A glutamate on a helix of Immunity protein 7, from Listeria booriae, marks the site on this target: CDR1, CDR2 and CDR3 of the starting nanobody all reach it. Around it lie other acidic side chains, mixed with aromatic and aliphatic ones. Every structure and outcome here reflects a prediction model's view of the interface, and none is a laboratory measurement.

Target sequence: MLELHGWITVREPYEYDDDDDDFLDDIVKNVELMIQGFNWGSGILQLNYFNGIPTITIAIQSNRKTSEVSDVFELCEYLKINASGSYGLIYMHDDEDLEGNQNNFIAYILARGELRQEIDTYLSPCIPRIEK

Starting nanobody (VHH): QVQLVESGGGLVQAGGSLRLSCAASGSIASLNSVGWYRQAPGKQREVVATSFRAGVTIYADSVKGRFTISRDNDKNTVDLQMNNLKPEDTADYYCRARRLISPPGSEVYWGQGTQVTVSS

A model of the two together, with the target as the first chain:
């Protein structure tokens, strides 16, 4: 089982001293092109303006790791390079994780052009595996 | 484990065209993104164009409308068609690919580069 929940606020590069709103609009258009092209058949991958703020909303619930998970982290890579002022949180749990995180939620923090990961200390996906 | 080799660079007059090709040692269909970057003398490397899965392509504003990135799965290449070239397009051009092994875990591959010089 894999679940992923997240949000990202889209911003222009944070070290870029430019108050031209057209640059942020170009970033948003590119994100919209990526979302449209990825064309998810299930889950949520959307960009919406909440109170005028461009925000990506992400939700995946799947039996296995899929191309949708890869699409999320490709979006993060795009934002790291082209929109480094963007920030957000992505929570993921994969009970088949190959890196030893099968019993943890991992928080992926997008901020300052970086994607960091932390083990979440507040939520436990400790779901009993009755048949296993 | 993916090797990338660029070709097609050279000297061209302003207004001319050039086609760069990036040959991959593995299947390009398995790559999450493949793109072209460039670095002019004394400047930082910058993105030119990126091809993502499902035919999604993103271009830098400075090349939009003049450059076209394309994948050829049969030849295992990613090409950059450069039209209406300008002296400011003069740079070393690099192929970059990214493959997600265990997301978010990924591998990034770079080619050695090919030089493009646009004379006025």
């Amino acid at each position: 089982m894999l679940e992923l929940h997240g949000w990202i606020t889209v911003r222009e590069p944070y070290e870029y001293d430019d108050d031209d709103d057209d640059f942020l609009d170009d970033i948003v258009k590119n994100v919209e092109l990526m979302i449209q092209g990825f064309n998810w058949g299930s889950g949520i991958l959307q960009l919406n303006y909440f109170n005028g703020i461009p925000t990506i909303t992400i939700a995946i619930q799947s039996n296995r790791k899929t191309s949708e998970v890869s699409d999320v982290f490709e979006l993060c890579e795009y934002l790291k390079i082209n929109a480094s002022g963007s920030y957000g949180l992505i929570y993921m749990h994969d009970d088949e994780d190959l890196e030893g995180n099968q019993n943890n939620f991992i928080a992926y923090i997008l901020a300052r052009g970086e994607l960091r990961q932390e083990i979440d200390t507040y939520l436990s996906p400790c779901i009993p595996r009755i048949e296993k | 484990q993916v090797q990338l080799v660029e070709s097609g660079g050279g000297l061209v007059q302003a207004g001319g065209s050039l086609r760069l090709s990036c040959a991959a040692s593995g299947s390009i269909a398995s790559l999450n993104s493949v793109g072209w970057y460039r670095q002019a003398p004394g400047k930082q490397r910058e993105v030119v164009a990126t091809s993502f899965r499902a035919g999604v392509t993103i271009y830098a504003d400075s090349v939009k409308g003049r450059f076209t990135i394309s994948r050829d799965n049969d030849k295992n290449t990613v090409d950059l068609q450069m039209n209406n070239l300008k002296p400011e397009d003069t740079a070393d051009y690099y192929c970059r690919a990214r493959r997600l092994i265990s997301p978010p875990g990924s591998e990034v591959y770079w080619g050695q580069g090919t030089q493009v010089t646009v004379s006025s």

Numbering is sequential along each chain and follows no antibody scheme. All mutations are in the binder, and each trial is compared with the parent sequence, the best design at that point.

Trial 1 is Arg53Leu in CDR2, which the model says greatly weakens the interface. Arg53 forms a salt bridge with target Asp71, lies against target Phe38 and hydrogen-bonds to that residue's backbone. Leucine can make neither polar interaction, a plausible cause, although the variant cannot be placed reliably enough to check.

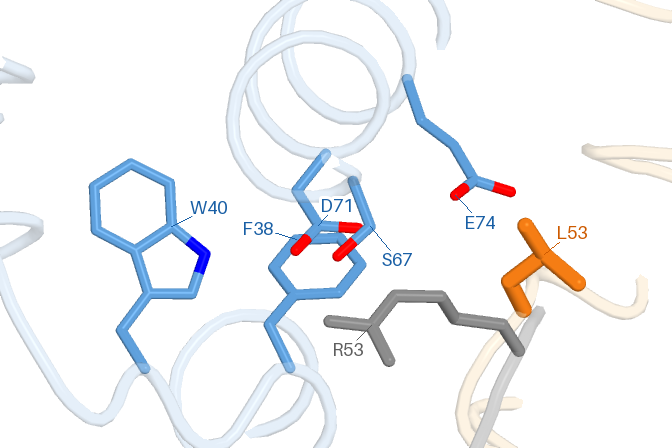
Arg53Leu near target Phe38, Asp71 and Glu74, with the old side chain gray, the new one orange and target residues blue. Here and below, any dashes link polar atoms that lie close in one sampled model; the discussion ignores those that don't recur across predictions.

Trial 2, Arg53Ile, gives a far poorer predicted binder than the parent sequence. Isoleucine finds no lasting contact, and the hydrogen bond from binder Ser33 to target Glu74 also disappears. Binder Ala54 now rests on target Phe38, but that packing apparently cannot replace the arginine's charge and reach.

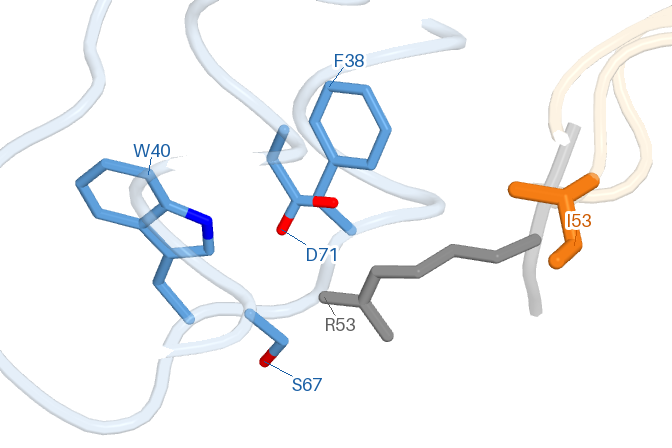
Arg53Ile with target Phe38, Trp40, Ser67 and Asp71.

For the Pro103Ile variant of trial 3, predicted binding deteriorates sharply. This CDR3 proline sits against target Val69 and Phe73, whereas the variant has no dependable placement. Isoleucine is also hydrophobic, so the loss may concern proline's compact ring or its restraint of the loop backbone.

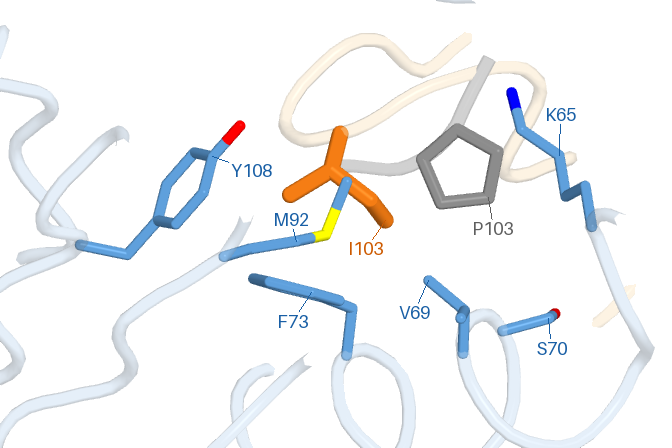
Pro103Ile with target Val69, Phe73, Met92 and Tyr108.

The bottom line on Arg53Met, trial 4, is much poorer predicted binding. Methionine is long and flexible like arginine, but has no charge to pair with target Asp71 and no side-chain donor for the backbone of target Phe38. The model settles on no clear complex, suggesting that a flexible chain alone is insufficient.

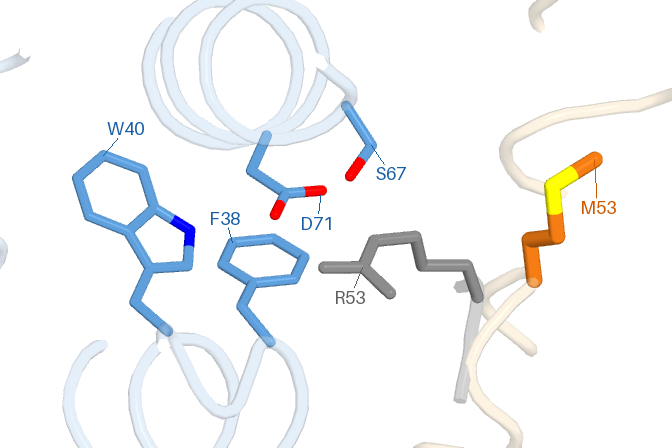
Arg53Met beside target Phe38, Trp40, Ser67 and Asp71.

With Arg98Lys and Ser102Gly introduced into CDR3 in trial 5, predicted affinity rises. Arg98 forms salt bridges with target Glu74 and Glu77. The shorter lysine keeps its bridge and packing with Glu77, though it sits near the like charge of target Lys80. Binder position 102 only grazes target Lys65, before and after.

The whole binder also shifts. Its Asn32 gains hydrogen bonds to target Ser70 and Glu74, and its Phe52 reaches target Glu77. Meanwhile its Ser33 releases target Glu74 and its Arg53 leaves target Phe38. Glycine's flexibility or lysine's smaller head might permit this rearrangement, but their effects cannot be separated. Both mutations enter the parent sequence.

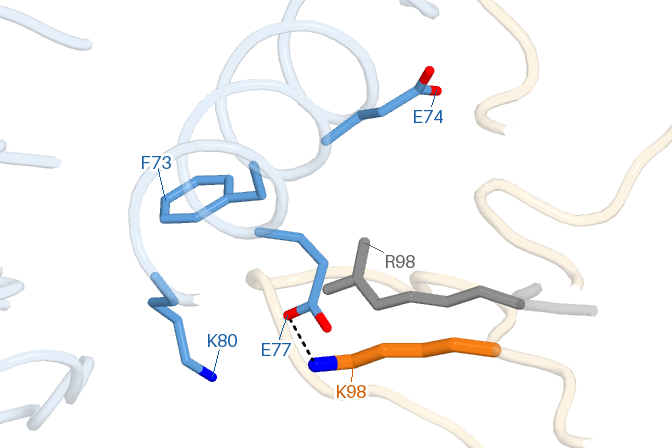
Arg98Lys with target Phe73, Glu74, Glu77 and Lys80.

Trial 6 is Pro104Ile in CDR3, and the model says it weakens the interface. Proline contacts target Phe73 and Tyr108. Isoleucine keeps Tyr108 and trades Phe73 for the target's strand residues Leu115, Arg116 and Gln117, while binder Asn32 loses its hydrogen bond to target Ser70. The broader contact may fail to repay those losses or a change in loop shape.

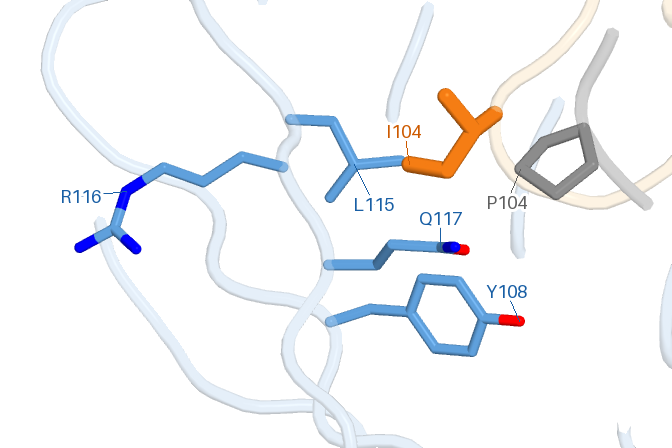
Pro104Ile with target Tyr108, Leu115, Arg116 and Gln117, the old binder laid onto the new pose.

Relative to the parent sequence, Ser33Leu in trial 7 makes a better predicted binder. This CDR1 serine has had no stable partner since the shift, whereas leucine reaches target Glu77. Binder Leu100 also settles against Glu77 as binder Lys98 stops packing there. Glutamate has a nonpolar stem beneath its charged tip, and covering that stem may explain the gain. The mutation is carried forward.

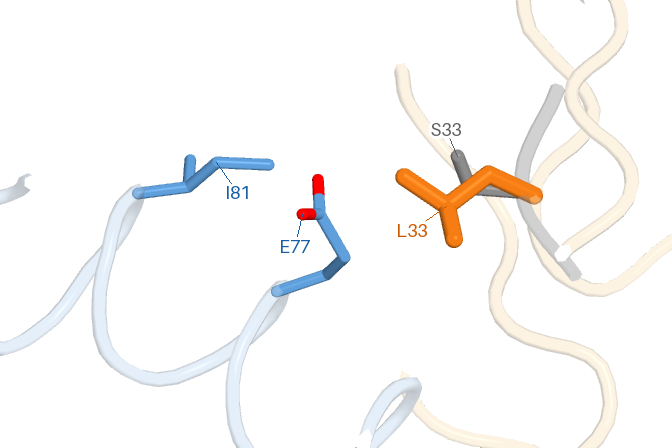
Ser33Leu with target Glu77 and Ile81.

For trial 8, the Leu33Pro and Pro103Val variant, modelled binding deteriorates severely. Proline at binder position 33 still touches target Glu77. Valine, however, gives up Pro103's seat on target Phe73 and Tyr108 and only brushes target Tyr108 and Gln117. Binder Leu100 also loses its packing with target Phe73 and Glu77. Adding a backbone constraint to CDR1, removing one from CDR3, or both could be responsible.

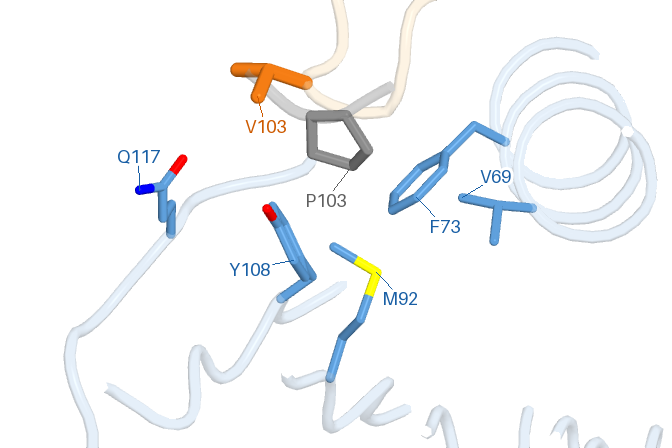
Pro103Val with target Phe73, Tyr108 and Gln117.

Trial 9 combines Phe52Tyr in CDR2 with Pro104Leu in CDR3, and the bottom line is improved predicted binding. Phe52 lies against target Met34, Glu77 and Tyr78. Tyrosine keeps Tyr78 and adds a hydrogen bond to target Asn82, presumably through its hydroxyl. Pro104 by now only skims target Gln117, while leucine spreads across target Tyr108, Leu115, Arg116 and Gln117.

Isoleucine reaches those same strand residues in trial 6 and fares worse, so reaching them is no guarantee of a gain. Leucine's different branching, the changed parent or the tyrosine could account for the difference. Both mutations join the parent sequence.

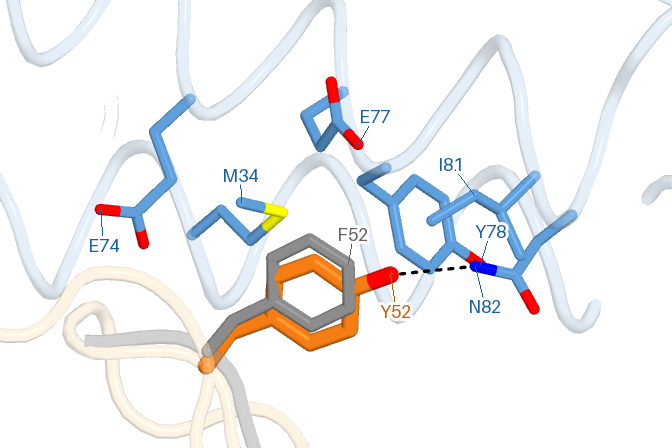
Phe52Tyr with target Met34, Glu77, Tyr78 and Asn82.

With Ala29Ser and Ile58Thr introduced in trial 10, expected affinity holds about steady. Position 29 in CDR1 makes no persistent contact in either form. In CDR2, Ile58 leans on target Tyr78, while the smaller threonine only skirts target Asn30, Tyr78 and Asn82. That packing seems dispensable here, but the parent sequence stays as it is.

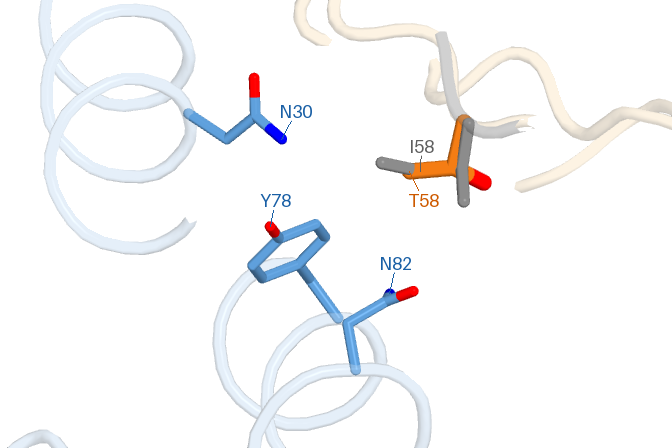
Ile58Thr with target Asn30, Tyr78 and Asn82.

Trial 11 pairs Ile58Pro with Lys98Leu, which the model says weakens the interface. Proline retains the contact with target Tyr78 and adds target Asn82. Leucine cannot keep lysine's salt bridge to target Glu77 and hardly reaches it, and binder Leu33 loses that residue too. The missing charge pair is a likely cost, though proline could also strain the CDR2 backbone.

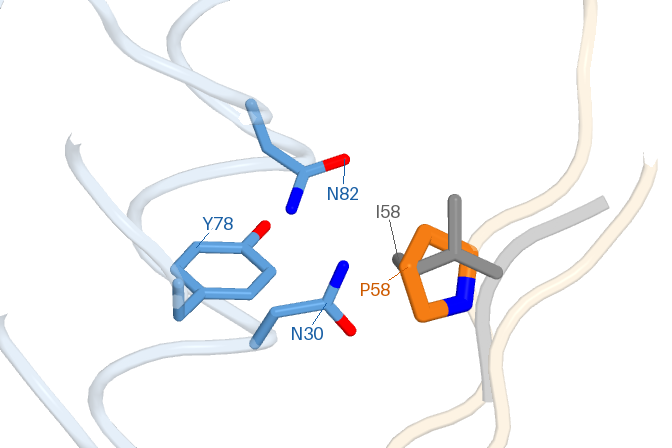
Ile58Pro beside target Asn30, Tyr78 and Asn82.

Relative to the parent sequence, Tyr52Thr and Arg53His in trial 12 make a far poorer predicted binder. In the parent, Tyr52 engages target Tyr78 and Asn82, and Arg53 forms salt bridges with target Asp71 and Glu74. The variant yields no trustworthy structure. Threonine lacks the aromatic ring, and histidine is shorter than arginine and mostly neutral, so either could undermine CDR2's hold.

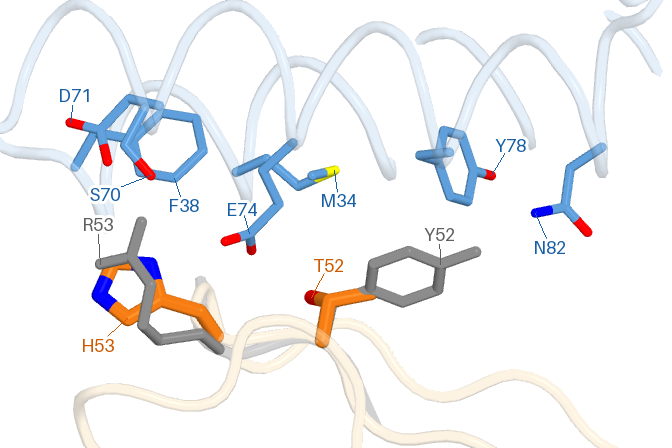
Tyr52Thr and Arg53His with target Asp71, Glu74, Tyr78 and Asn82.

For the Ile58Thr and Leu100Met variant of trial 13, binding is predicted to persist essentially unchanged. Threonine again loosens the contact with target Tyr78. In CDR3, methionine preserves leucine's packing against target Glu74 and Glu77 and extends to target Phe73. Another sizeable nonpolar side chain thus appears acceptable at position 100. Neither mutation is kept.

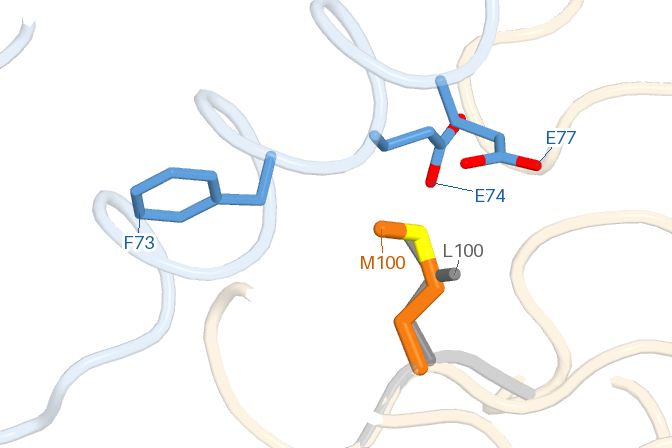
Leu100Met with target Phe73, Glu74 and Glu77.

The bottom line on Leu33Arg, trial 14, is much poorer computed binding. Arginine still lies against target Glu77, adds a salt bridge to it and reaches target Ile81. Elsewhere, binder Leu100 loses target Glu77 and binder Val56 loses the target's own Leu33. These contacts do not readily explain so large a drop. One possibility is that arginine crowds a glutamate already paired with binder Lys98.

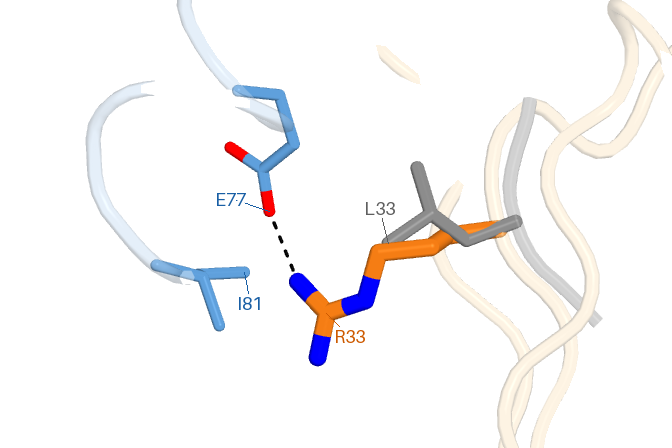
Binder Leu33Arg with target Glu77 and Ile81.

With Val56Tyr and Ile58Leu introduced into CDR2 in trial 15, predicted affinity falls steeply. Tyrosine keeps valine's contacts with target Asn30, Leu33 and Met34 and adds a hydrogen bond to Asn30, while leucine largely withdraws from target Tyr78. Binder Tyr52 loses its hydrogen bond to target Asn82 and now packs against target Glu74, which binder Arg53 ceases to do. The bulkier ring may displace the loop, although neither mutation is tested alone.

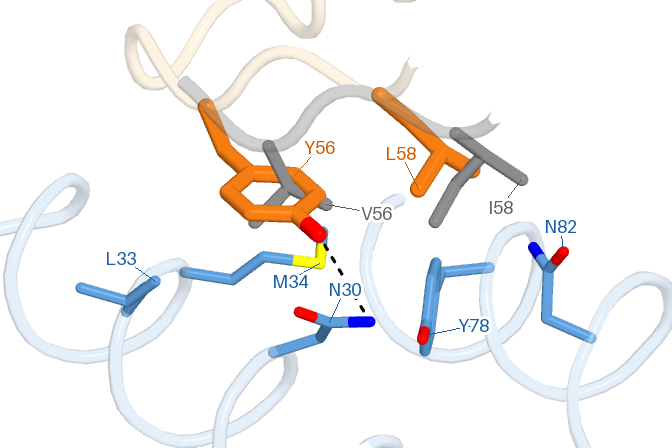
Val56Tyr and Ile58Leu with target Asn30, Leu33, Met34, Tyr78 and Asn82.

Trial 16 is Leu100Asp, and the model says it greatly weakens the interface. Leucine lies across target Glu74 and Glu77, whereas aspartate makes only glancing contact with target Phe73 and Glu74. Binder Asn32 also stops packing against Glu74. The mutation removes nonpolar surface and brings a negative charge to an acidic patch, and both probably hurt.

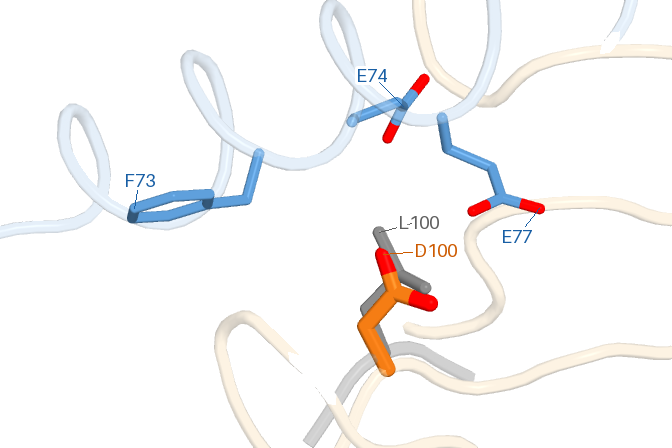
Leu100Asp with target Phe73, Glu74 and Glu77.

Trial 17, Leu100Asn, gives a much poorer predicted binder than the parent sequence. Asparagine likewise surrenders leucine's packing and scarcely meets target Phe73 and Glu74. Packing is also lost between binder Asn32 and target Glu74, and between binder Val56 and target Leu33. Since asparagine is neutral, repulsion cannot be the whole explanation at this position. The shared problem appears to be a polar group where nonpolar bulk fits.

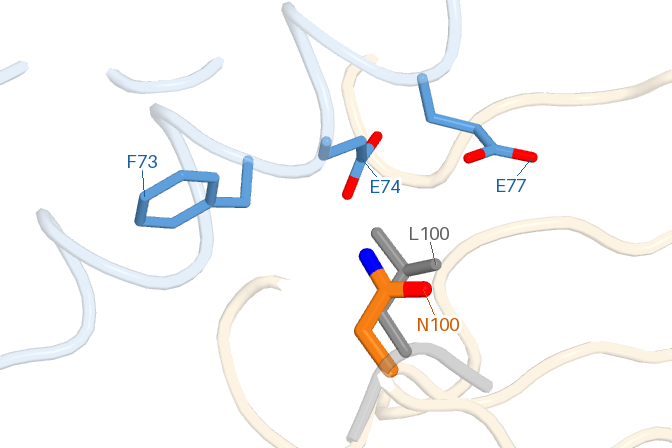
Leu100Asn beside target Phe73, Glu74 and Glu77.

For the Arg53Gln and Leu100Asp variant of trial 18, modelled binding deteriorates drastically. No reliable arrangement emerges, so the new contacts are unknown. Glutamine lacks the charge that pairs Arg53 with target Asp71 and Glu74, but Leu100Asp is already very damaging alone, so glutamine's share cannot be judged.

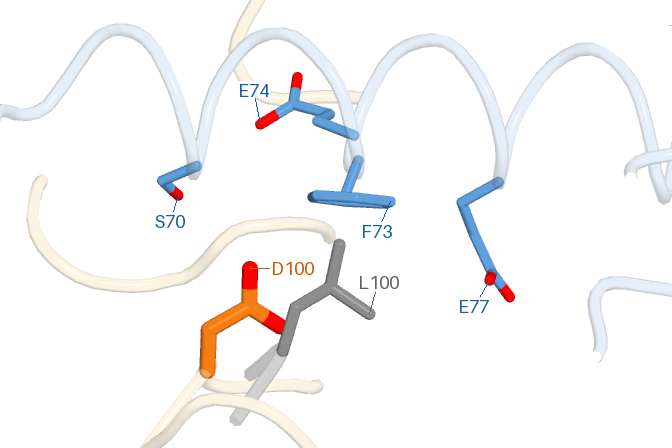
Leu100Asp with target Ser70, Phe73, Glu74 and Glu77, the variant laid onto the earlier design's pose.

The best design overall is the parent sequence established in trial 9, carrying Ser33Leu, Phe52Tyr, Arg98Lys, Ser102Gly and Pro104Leu. It is predicted to bind far better than the starting nanobody, and its interface is modelled with confidence.

Final sequence: QVQLVESGGGLVQAGGSLRLSCAASGSIASLNLVGWYRQAPGKQREVVATSYRAGVTIYADSVKGRFTISRDNDKNTVDLQMNNLKPEDTADYYCRAKRLIGPLGSEVYWGQGTQVTVSS

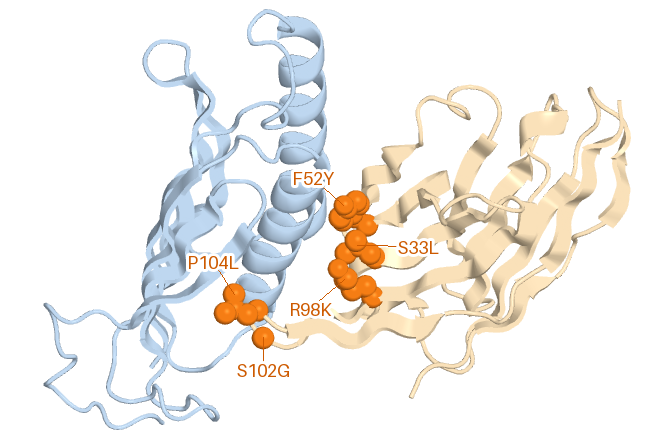
The whole final complex, with the target pale blue, the binder pale orange and side chains that differ from the start as orange spheres.

The predictions favor a binder that meets this target's acidic helix with both positive charge and nonpolar packing. The charge belongs at binder position 53, where arginine pairs with target Asp71 and Glu74, and at 98, where lysine pairs with target Glu77. The packing comes from leucine at 33 and leucine or methionine at 100, while binder Asn32 hydrogen-bonds to target Glu74.

Around that core, the favored binder has tyrosine at 52 for target Tyr78 and Asn82, compact Ala54 and Val56 against target Met34, and proline at 103 on target Phe73 and Tyr108. It also has glycine at 102 and leucine at 104, the latter on the target's strands, though the gains at 52, 98, 102 and 104 are seen only in pairs. Binder positions 29 and 58 appear to tolerate serine and threonine, respectively.

The predictions argue against hydrophobic replacements for Arg53, short polar residues at 100, arginine at 33 and branched replacements for Pro103. Isoleucine at 104 also fares worse than proline, and paired mutations cast doubt on an uncharged residue at 98 or a bulky one at 56. Even on this acidic surface, they favor preserving the existing fit over adding a salt bridge or hydrogen bond that disturbs it.